# Side-chain swaps in a minibinder against a Lokiarchaeota Roadblock/LAMTOR2 protein

The target is a Roadblock/LAMTOR2 domain-containing protein from Candidatus Lokiarchaeota archaeon, or possibly one domain of it. Its site comprises two helical stretches and the loop between them, which together offer hydrophobic side chains and accessible backbone groups.

Target sequence: MNIIKKIITNITEVFTIQFGSDIGLTEEHIQRISPEITFITSNADIEAIALVSSEGYQIAFSALPQYQVDGDQFCGLASALLMTGRSTIQQLFKEDLSEIILRAEDGYIVITNAGKLVIVCAGTEIDTMMKTVKVMRVAAKNLIKIFEE

Starting binder sequence: GKKELRRLLKMSKAALAEQKQAHKDNQDTVAEMRAKGKPNSSAGLTGYAQIHTTKHRIKNLKENVRILKEMLAQ

The two are predicted to dock like this:
Amino acid sequence: MNIIKKIITNITEVFTIQFGSDIGLTEEHIQRISPEITFITSNADIEAIALVSSEGYQIAFSALPQYQVDGDQFCGLASALLMTGRSTIQQLFKEDLSEIILRAEDGYIVITNAGKLVIVCAGTEIDTMMKTVKVMRVAAKNLIKIFEE
Amino acid sequence: GKKELRRLLKMSKAALAEQKQAHKDNQDTVAEMRAKGKPNSSAGLTGYAQIHTTKHRIKNLKENVRILKEMLAQ
């Protein structure tokens, strides 16, 4: 039973996300975006999350206090990966990039295409990496719908 | 033991109070930006998004308090 672990997580999990707008976001968009961000942070064991525009610009960033990477640095690194990954997949397969998964022994980064948005998550618990990937895919499907109307 | 449960309860109540204040601050920020005709500014959008986040955290921290009080009553 992990009830004590859940209690501790509820105290220590402090994701305070900040938004800018590079793609014309409105309160209506945020009303539909914020629940998906909360869905990811509540269901995946991650240290940081960001939203990046399809062109690689930072839209939103949040990280746990102990994860000492600022938003510009985190999103800049993710944008570089995104641009390289898109080029690679386009050259080899003539397709759009769906996701990037980078795994180290004790850390991972997942970048998931969500249409006009791109979701970026970093975590340290490798055993939960595929759960994070699946959670991000669900959120991405919902985020794509926000701009399809 | 019960000493650690009381510690966690104190921490949960402190975090809950913090999140309730943050929730009100976010509501005030959104209201201010709407009054200025700037609801889609960075501050307005951030405040609007953080209302959802603080609401979710308040729900979880209230559940912490409820569970810890039950465990301590036994």
């Amino acid at each position: 039973m992990n009830i004590i672990k859940k209690i501790i997580t509820n105290i220590t999990e402090v994701f305070t996300i900040q938004f800018g707008s590079d793609i014309g976001l409105t309160e209506e968009h945020i009303q539909r975006i914020s629940p998906e961000i909360t869905f990811i942070t509540s269901n995946a064991d991650i240290e940081a999350i960001a939203l990046v525009s399809s062109e690689g610009y930072q839209i939103a960033f949040s990280a746990l206090p102990q994860y000492q990477v600022d938003g510009d640095q985190f999103c800049g690194l993710a944008s570089a990966l995104l641009m390289t990954g898109r080029s690679t997949i386009q050259q080899l397969f003539k397709e759009d990039l769906s996701e990037i998964i980078l795994r180290a022994e004790d850390g991972y980064i997942v970048i998931t295409n969500a249409g006009k948005l791109v979701i970026v998550c970093a975590g340290t618990e490798i055993d939960t990496m595929m759960k994070t990937v699946k959670v991000m895919r669900v959120a991405a499907k919902n985020l794509i719908k926000i701009f399809e109307e | 033991g019960k000493k650690e449960l009381r510690r966690l309860l104190k921490m949960s109540k402190a975090a809950l109070a913090e999140q309730k204040q943050a929730h009100k601050d976010n509501q005030d920020t959104v209201a201010e930006m709407r009054a200025k005709g700037k609801p889609n500014s960075s501050a307005g959008l951030t405040g609007y998004a953080q209302i959802h986040t603080t609401k979710h955290r308040i729900k979880n921290l209230k559940e912490n308090v409820r569970i810890l009080k039950e465990m301590l009553a036994q």

The 74-residue minibinder meets the site mainly through its second helix, with further contacts from its first helix and connecting loop. All structures and effects on binding described here are computed predictions, not laboratory measurements. Each step makes one swap in the best design so far and is compared with that design, and only improvements are carried forward.

## 1. Thr46Ser

Thr46Ser is predicted to destabilize the complex. In the binder's second helix, Thr46 rests against target Gln18 and hydrogen-bonds to the backbone of target Phe19. Serine keeps the hydroxyl but lacks the methyl group, which may help to orient it. The variant cannot be placed reliably, so its contacts are unknown.

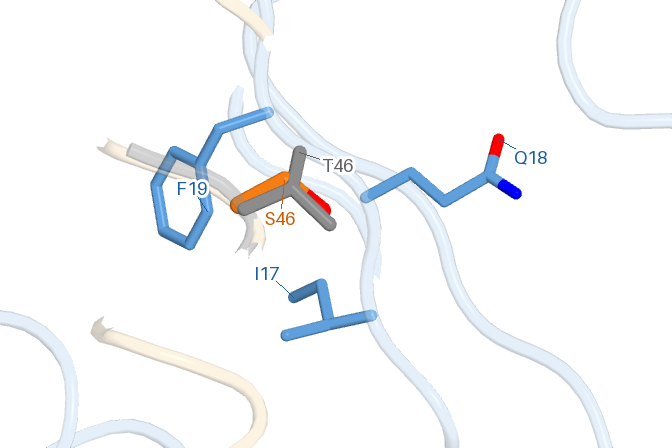
Thr46Ser laid onto the earlier design's pose, with the old side chain gray, the new one orange, and target Ile17, Gln18 and Phe19 blue. Each close-up shows one of several predicted models, with close polar atoms joined by dashes; the description keeps to bonds found in a majority of the models.

## 2. Tyr48Leu

With Tyr48Leu, predicted affinity rises sharply, and the swap is carried forward. Both side chains reach from the binder's second helix to target Glu27, Ile30 and Gln31, so the contacts alone do not explain the gain. Compact, nonpolar leucine may fit Ile30 and the aliphatic parts of its neighbors better than a bulky phenol ring does.

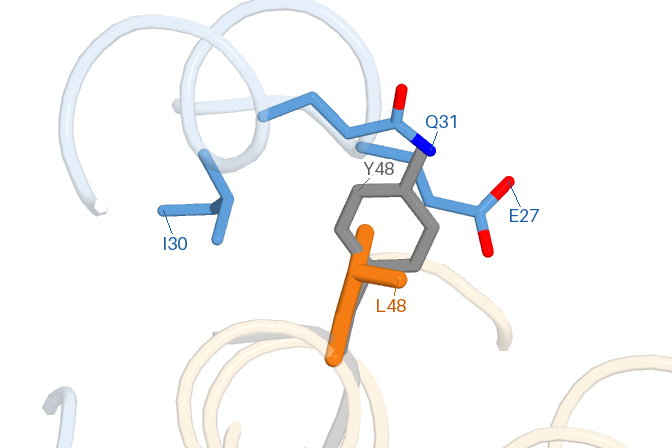
Tyr48Leu beside target Glu27, Ile30 and Gln31.

## 3. Asn60Glu

Asn60Glu leaves the modelled interaction essentially unchanged and is not kept. Glutamate preserves this second-helix position's contact with target Asn10 and adds a salt bridge to target Lys6. The cost of drawing both charges away from water may offset their attraction.

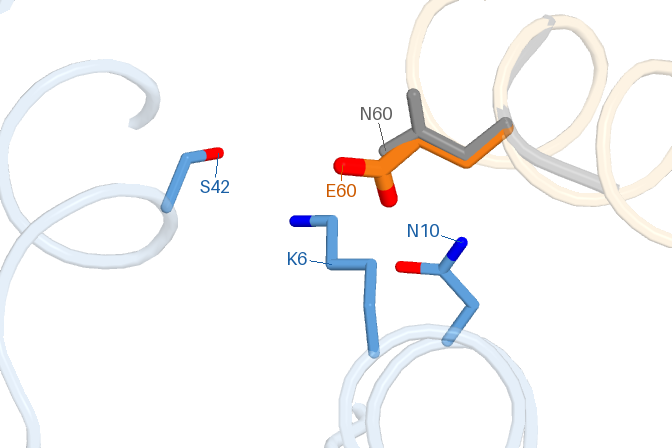
Asn60Glu with target Lys6, Asn10 and Ser42.

## 4. Pro39His

The modelled interaction gets weaker with Pro39His. Either residue in this binder loop position touches target Glu27, leaving no lost contact to account for the result. Proline restricts backbone motion and may hold the loop in a useful shape.

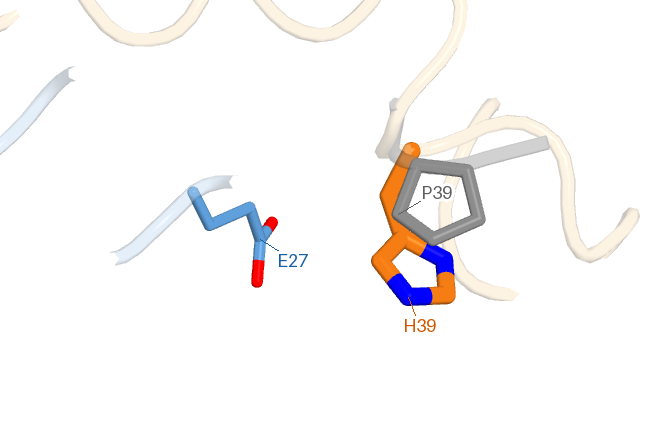
Pro39His next to target Glu27.

## 5. His52Leu

His52Leu is predicted to destabilize the complex severely. His52, in the binder's second helix, lies against target Ser34, Pro35 and Thr38 and hydrogen-bonds to Thr38. The leucine variant has no dependable bound arrangement. This partly polar patch probably suits a flat, polar ring better than a branched hydrocarbon.

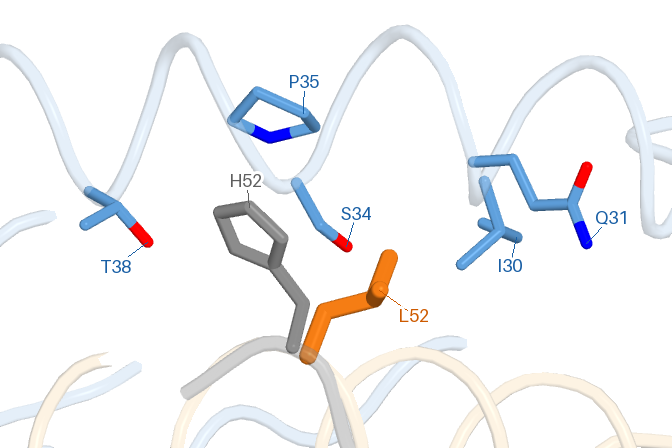
His52Leu with target Ile30, Gln31, Ser34, Pro35 and Thr38.

## 6. Ser42Leu

Predicted affinity falls steeply with Ser42Leu. Early in the binder's second helix, Ser42 hydrogen-bonds to the backbone of target Phe19 and touches target Ser21. Leucine's side chain cannot form that bond and may crowd the target loop, although the variant's position is too uncertain to confirm a clash.

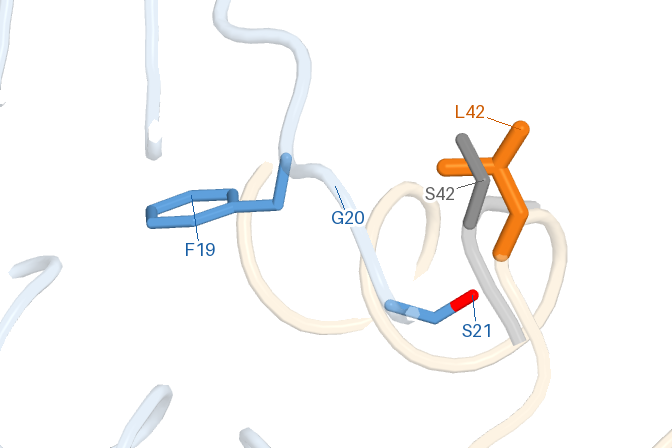
Ser42Leu beside target Phe19, Gly20 and Ser21.

## 7. Leu48Arg

Leu48Arg makes the modelled interaction much weaker. Binder Leu48 sits against target Glu27, Ile30 and Gln31, whereas the arginine variant has no clear placement. Although arginine could in principle pair with Glu27, the result suggests, as the comparison with tyrosine does, that this spot prefers a medium-sized hydrophobic group.

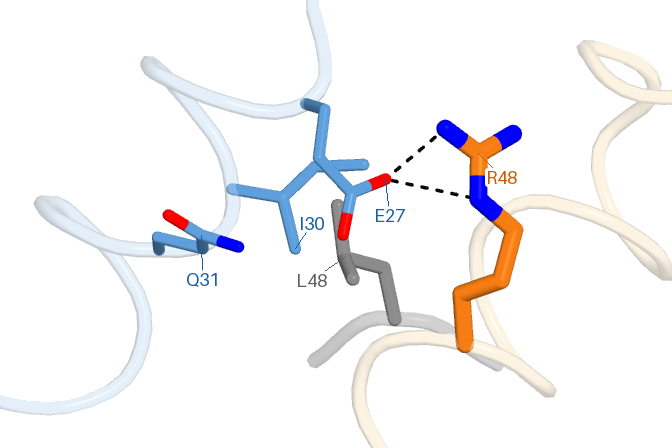
Leu48Arg with target Glu27, Ile30 and Gln31.

## 8. Asn40Gly

Asn40Gly brings a large fall in predicted affinity. From the binder loop, Asn40 touches target Thr26 and hydrogen-bonds to the backbone of target Glu27. Glycine makes no consistent contact, and binder Leu45 also loses touch with Thr26. Asparagine may therefore anchor the loop and help position the helix that follows.

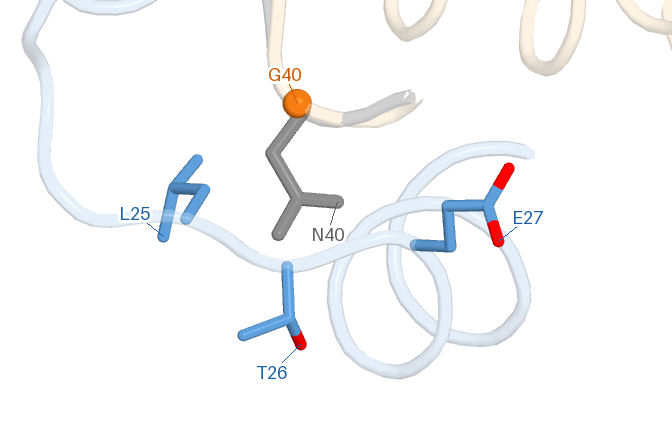
Asn40Gly near target Leu25, Thr26 and Glu27.

## 9. Gln50Asn

Gln50Asn is predicted to stabilize the complex and joins Tyr48Leu in the best design so far. This second-helix position keeps its hydrogen bond to the backbone of target Ile17, while its packing shifts from target Thr16 to Ile17. Binder Leu45 gains contact with target Phe19, and the backbone of binder Ala49 gains a hydrogen bond to target Ser34. The shorter amide plausibly lets the helix settle closer.

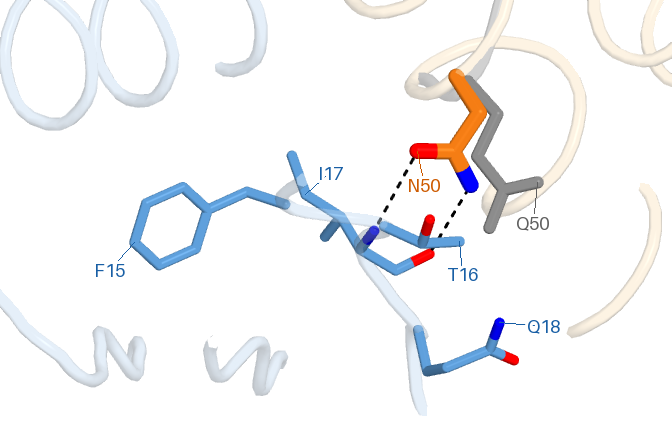
Gln50Asn alongside target Phe15, Thr16, Ile17 and Gln18.

## 10. Asn64Ser

With Asn64Ser, predicted affinity falls. Asn64, in the binder's second helix, contacts target Ile7 and Asn10, hydrogen-bonding to Asn10 and to the Ile7 backbone. Serine still touches Ile7 and bonds to Asn10 but loses the backbone bond, probably because it is too short. Binder Leu8, Asn60 and Leu61 also lose their respective contacts with target Ile7, Asn10 and Ile11.

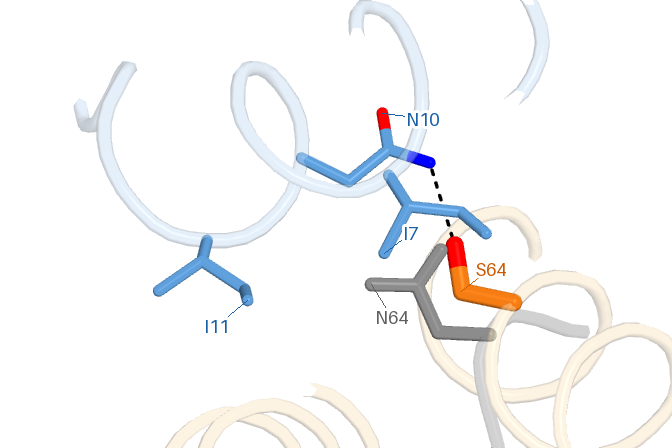
Asn64Ser with target Ile7, Asn10 and Ile11.

## 11. Asn40Tyr

The modelled interaction gets far weaker with Asn40Tyr. Tyrosine in the binder loop touches target Thr26 and Glu27 but lacks asparagine's bond to the Glu27 backbone. Binder Pro39 separates from Glu27, and binder Leu45 from target Leu25 and Thr26, while binder Arg57 gains a bond to the backbone of target Phe15. Glycine and tyrosine both fare poorly, suggesting that this position needs a small hydrogen-bonding side chain.

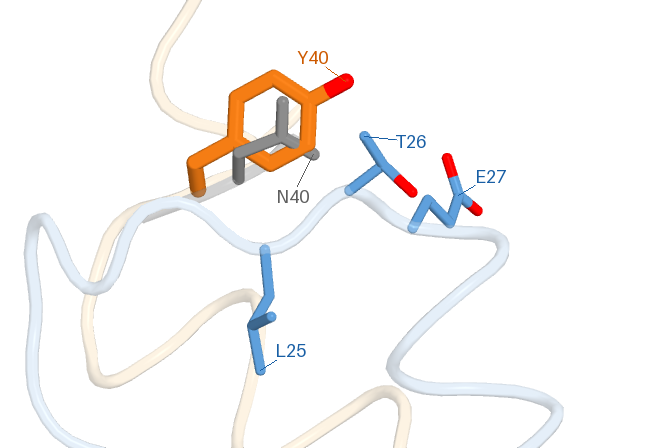
Asn40Tyr near target Leu25, Thr26 and Glu27.

## 12. Leu8Val

Leu8Val is predicted to destabilize the complex greatly. From the binder's first helix, leucine reaches target Ile4 and Ile7, whereas valine meets target Ile8. New contacts join binder Leu5 to target Ile4 and binder Ala15 to target Ile11, and binder His52 gains a hydrogen bond to target Thr38. However, binder Asn60 and Leu61 lose target Asn10, and Leu61 also loses Ile11. The shorter side chain may change how both helices sit.

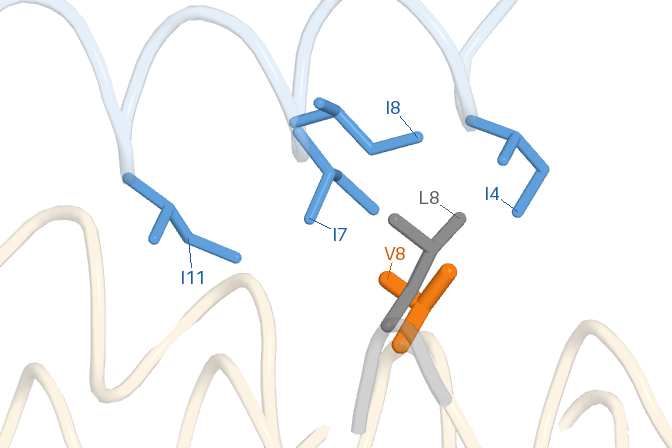
Leu8Val among target Ile4, Ile7, Ile8 and Ile11.

## 13. His52Lys

Predicted affinity falls sharply with His52Lys. Binder His52 lies against target Ser34, Pro35 and Thr38, while lysine only grazes target Gln31, Ser34 and Pro35. Together with the leucine result, this suggests that neither a flexible charged chain nor a hydrocarbon substitutes for the compact polar ring.

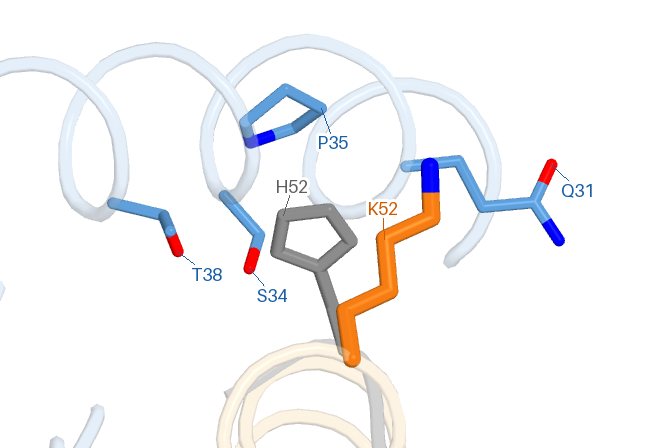
His52Lys with target Gln31, Ser34, Pro35 and Thr38.

## 14. Ala49Lys

Ala49Lys greatly weakens the modelled interaction. In the binder's second helix, Ala49 touches target Phe19, and its backbone hydrogen-bonds to target Ser34. Such a close approach probably leaves no room for a long, charged side chain, though the variant yields no trustworthy bound structure to check.

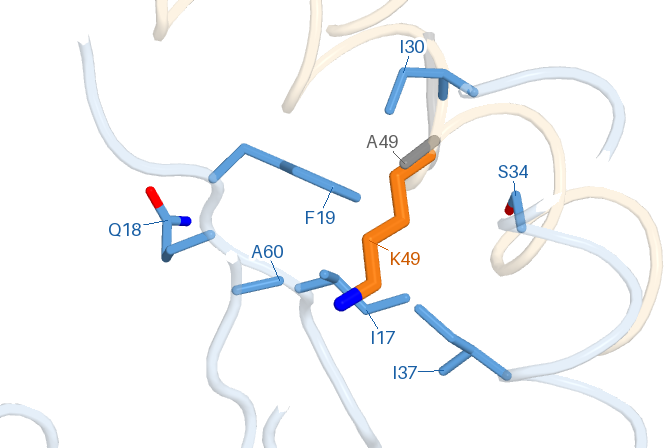
Ala49Lys laid onto the earlier design's pose, among target residues including Ile17, Phe19, Ile30, Ser34 and Ile37.

## 15. Leu45Ile

Leu45Ile lowers predicted affinity. Leu45, in the binder's second helix, nestles among target Phe19, Ile23, Leu25, Thr26, Glu27 and Ile30. Isoleucine retains only Phe19, Leu25 and Ile30. Since the two residues are isomers, shape is the likely cause, with branching next to the backbone filling this patch less well.

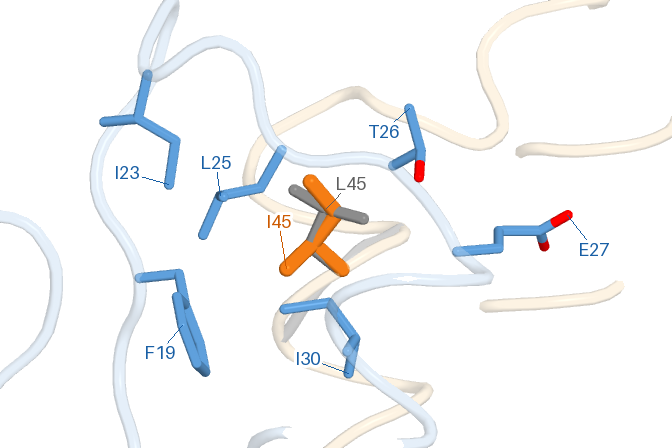
Leu45Ile among target Phe19, Ile23, Leu25, Thr26, Glu27 and Ile30.

## 16. Asn50His

Asn50His is predicted to destabilize the complex strongly. Histidine keeps asparagine's contact with target Ile17 and the bond to its backbone, and also touches target Thr16. Yet binder Leu45 loses target Phe19, and binder Ala49 loses its bond to target Ser34. These are the contacts that arrive with asparagine, so histidine, like glutamine, may be too large for the helix to sit closely.

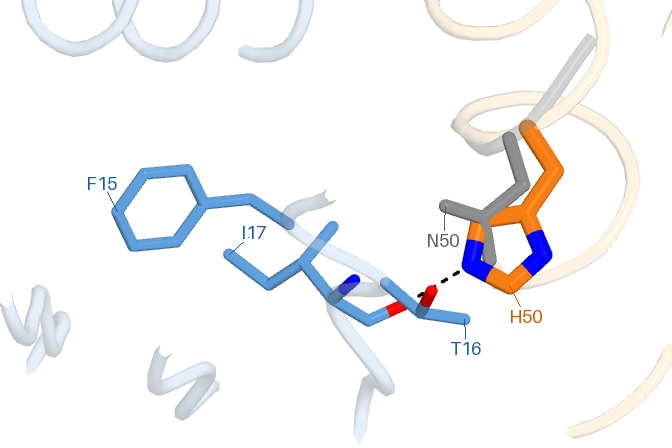
Asn50His beside target Phe15, Thr16 and Ile17.

## The best design and what the target favors

The best design of the series carries Tyr48Leu and Gln50Asn. Its interface is modelled with confidence, and its predicted affinity is far above that of the start.

Final binder sequence: GKKELRRLLKMSKAALAEQKQAHKDNQDTVAEMRAKGKPNSSAGLTGLANIHTTKHRIKNLKENVRILKEMLAQ

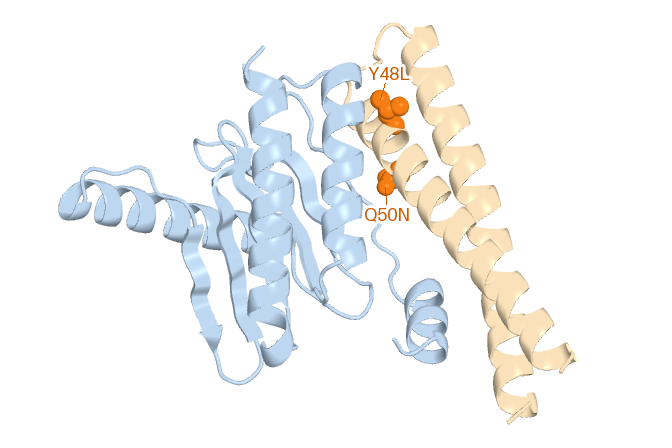
The final complex, with the target pale blue, the binder pale orange, and the Tyr48Leu and Gln50Asn side chains as orange spheres.

The predictions favor hydrophobic side chains of the appropriate shape. Leucine is preferred at binder position 45, against the target patch around Phe19, Leu25 and Ile30, at position 48 beside target Ile30, and at position 8 against target Ile4 and Ile7.

They also favor compact polar residues that hydrogen-bond to the target's backbone: binder Asn40 to target Glu27, binder Ser42 and Thr46 to target Phe19, binder Asn50 to target Ile17, and binder Asn64 to target Ile7. Among the residues tried, the binder also does best with a small alanine at 49, a loop proline at 39, and a histidine at 52 facing target Ser34, Pro35 and Thr38.

The predictions argue against extra bulk at binder positions 40, 42, 49 and 50, long positive side chains at 48, 49 and 52, branching next to the backbone at 8 and 45, and trimming the polar side chains at 40, 46 and 64. An added salt bridge from position 60 brings no predicted benefit, which suggests that close fit and backbone hydrogen bonds deserve priority at this site.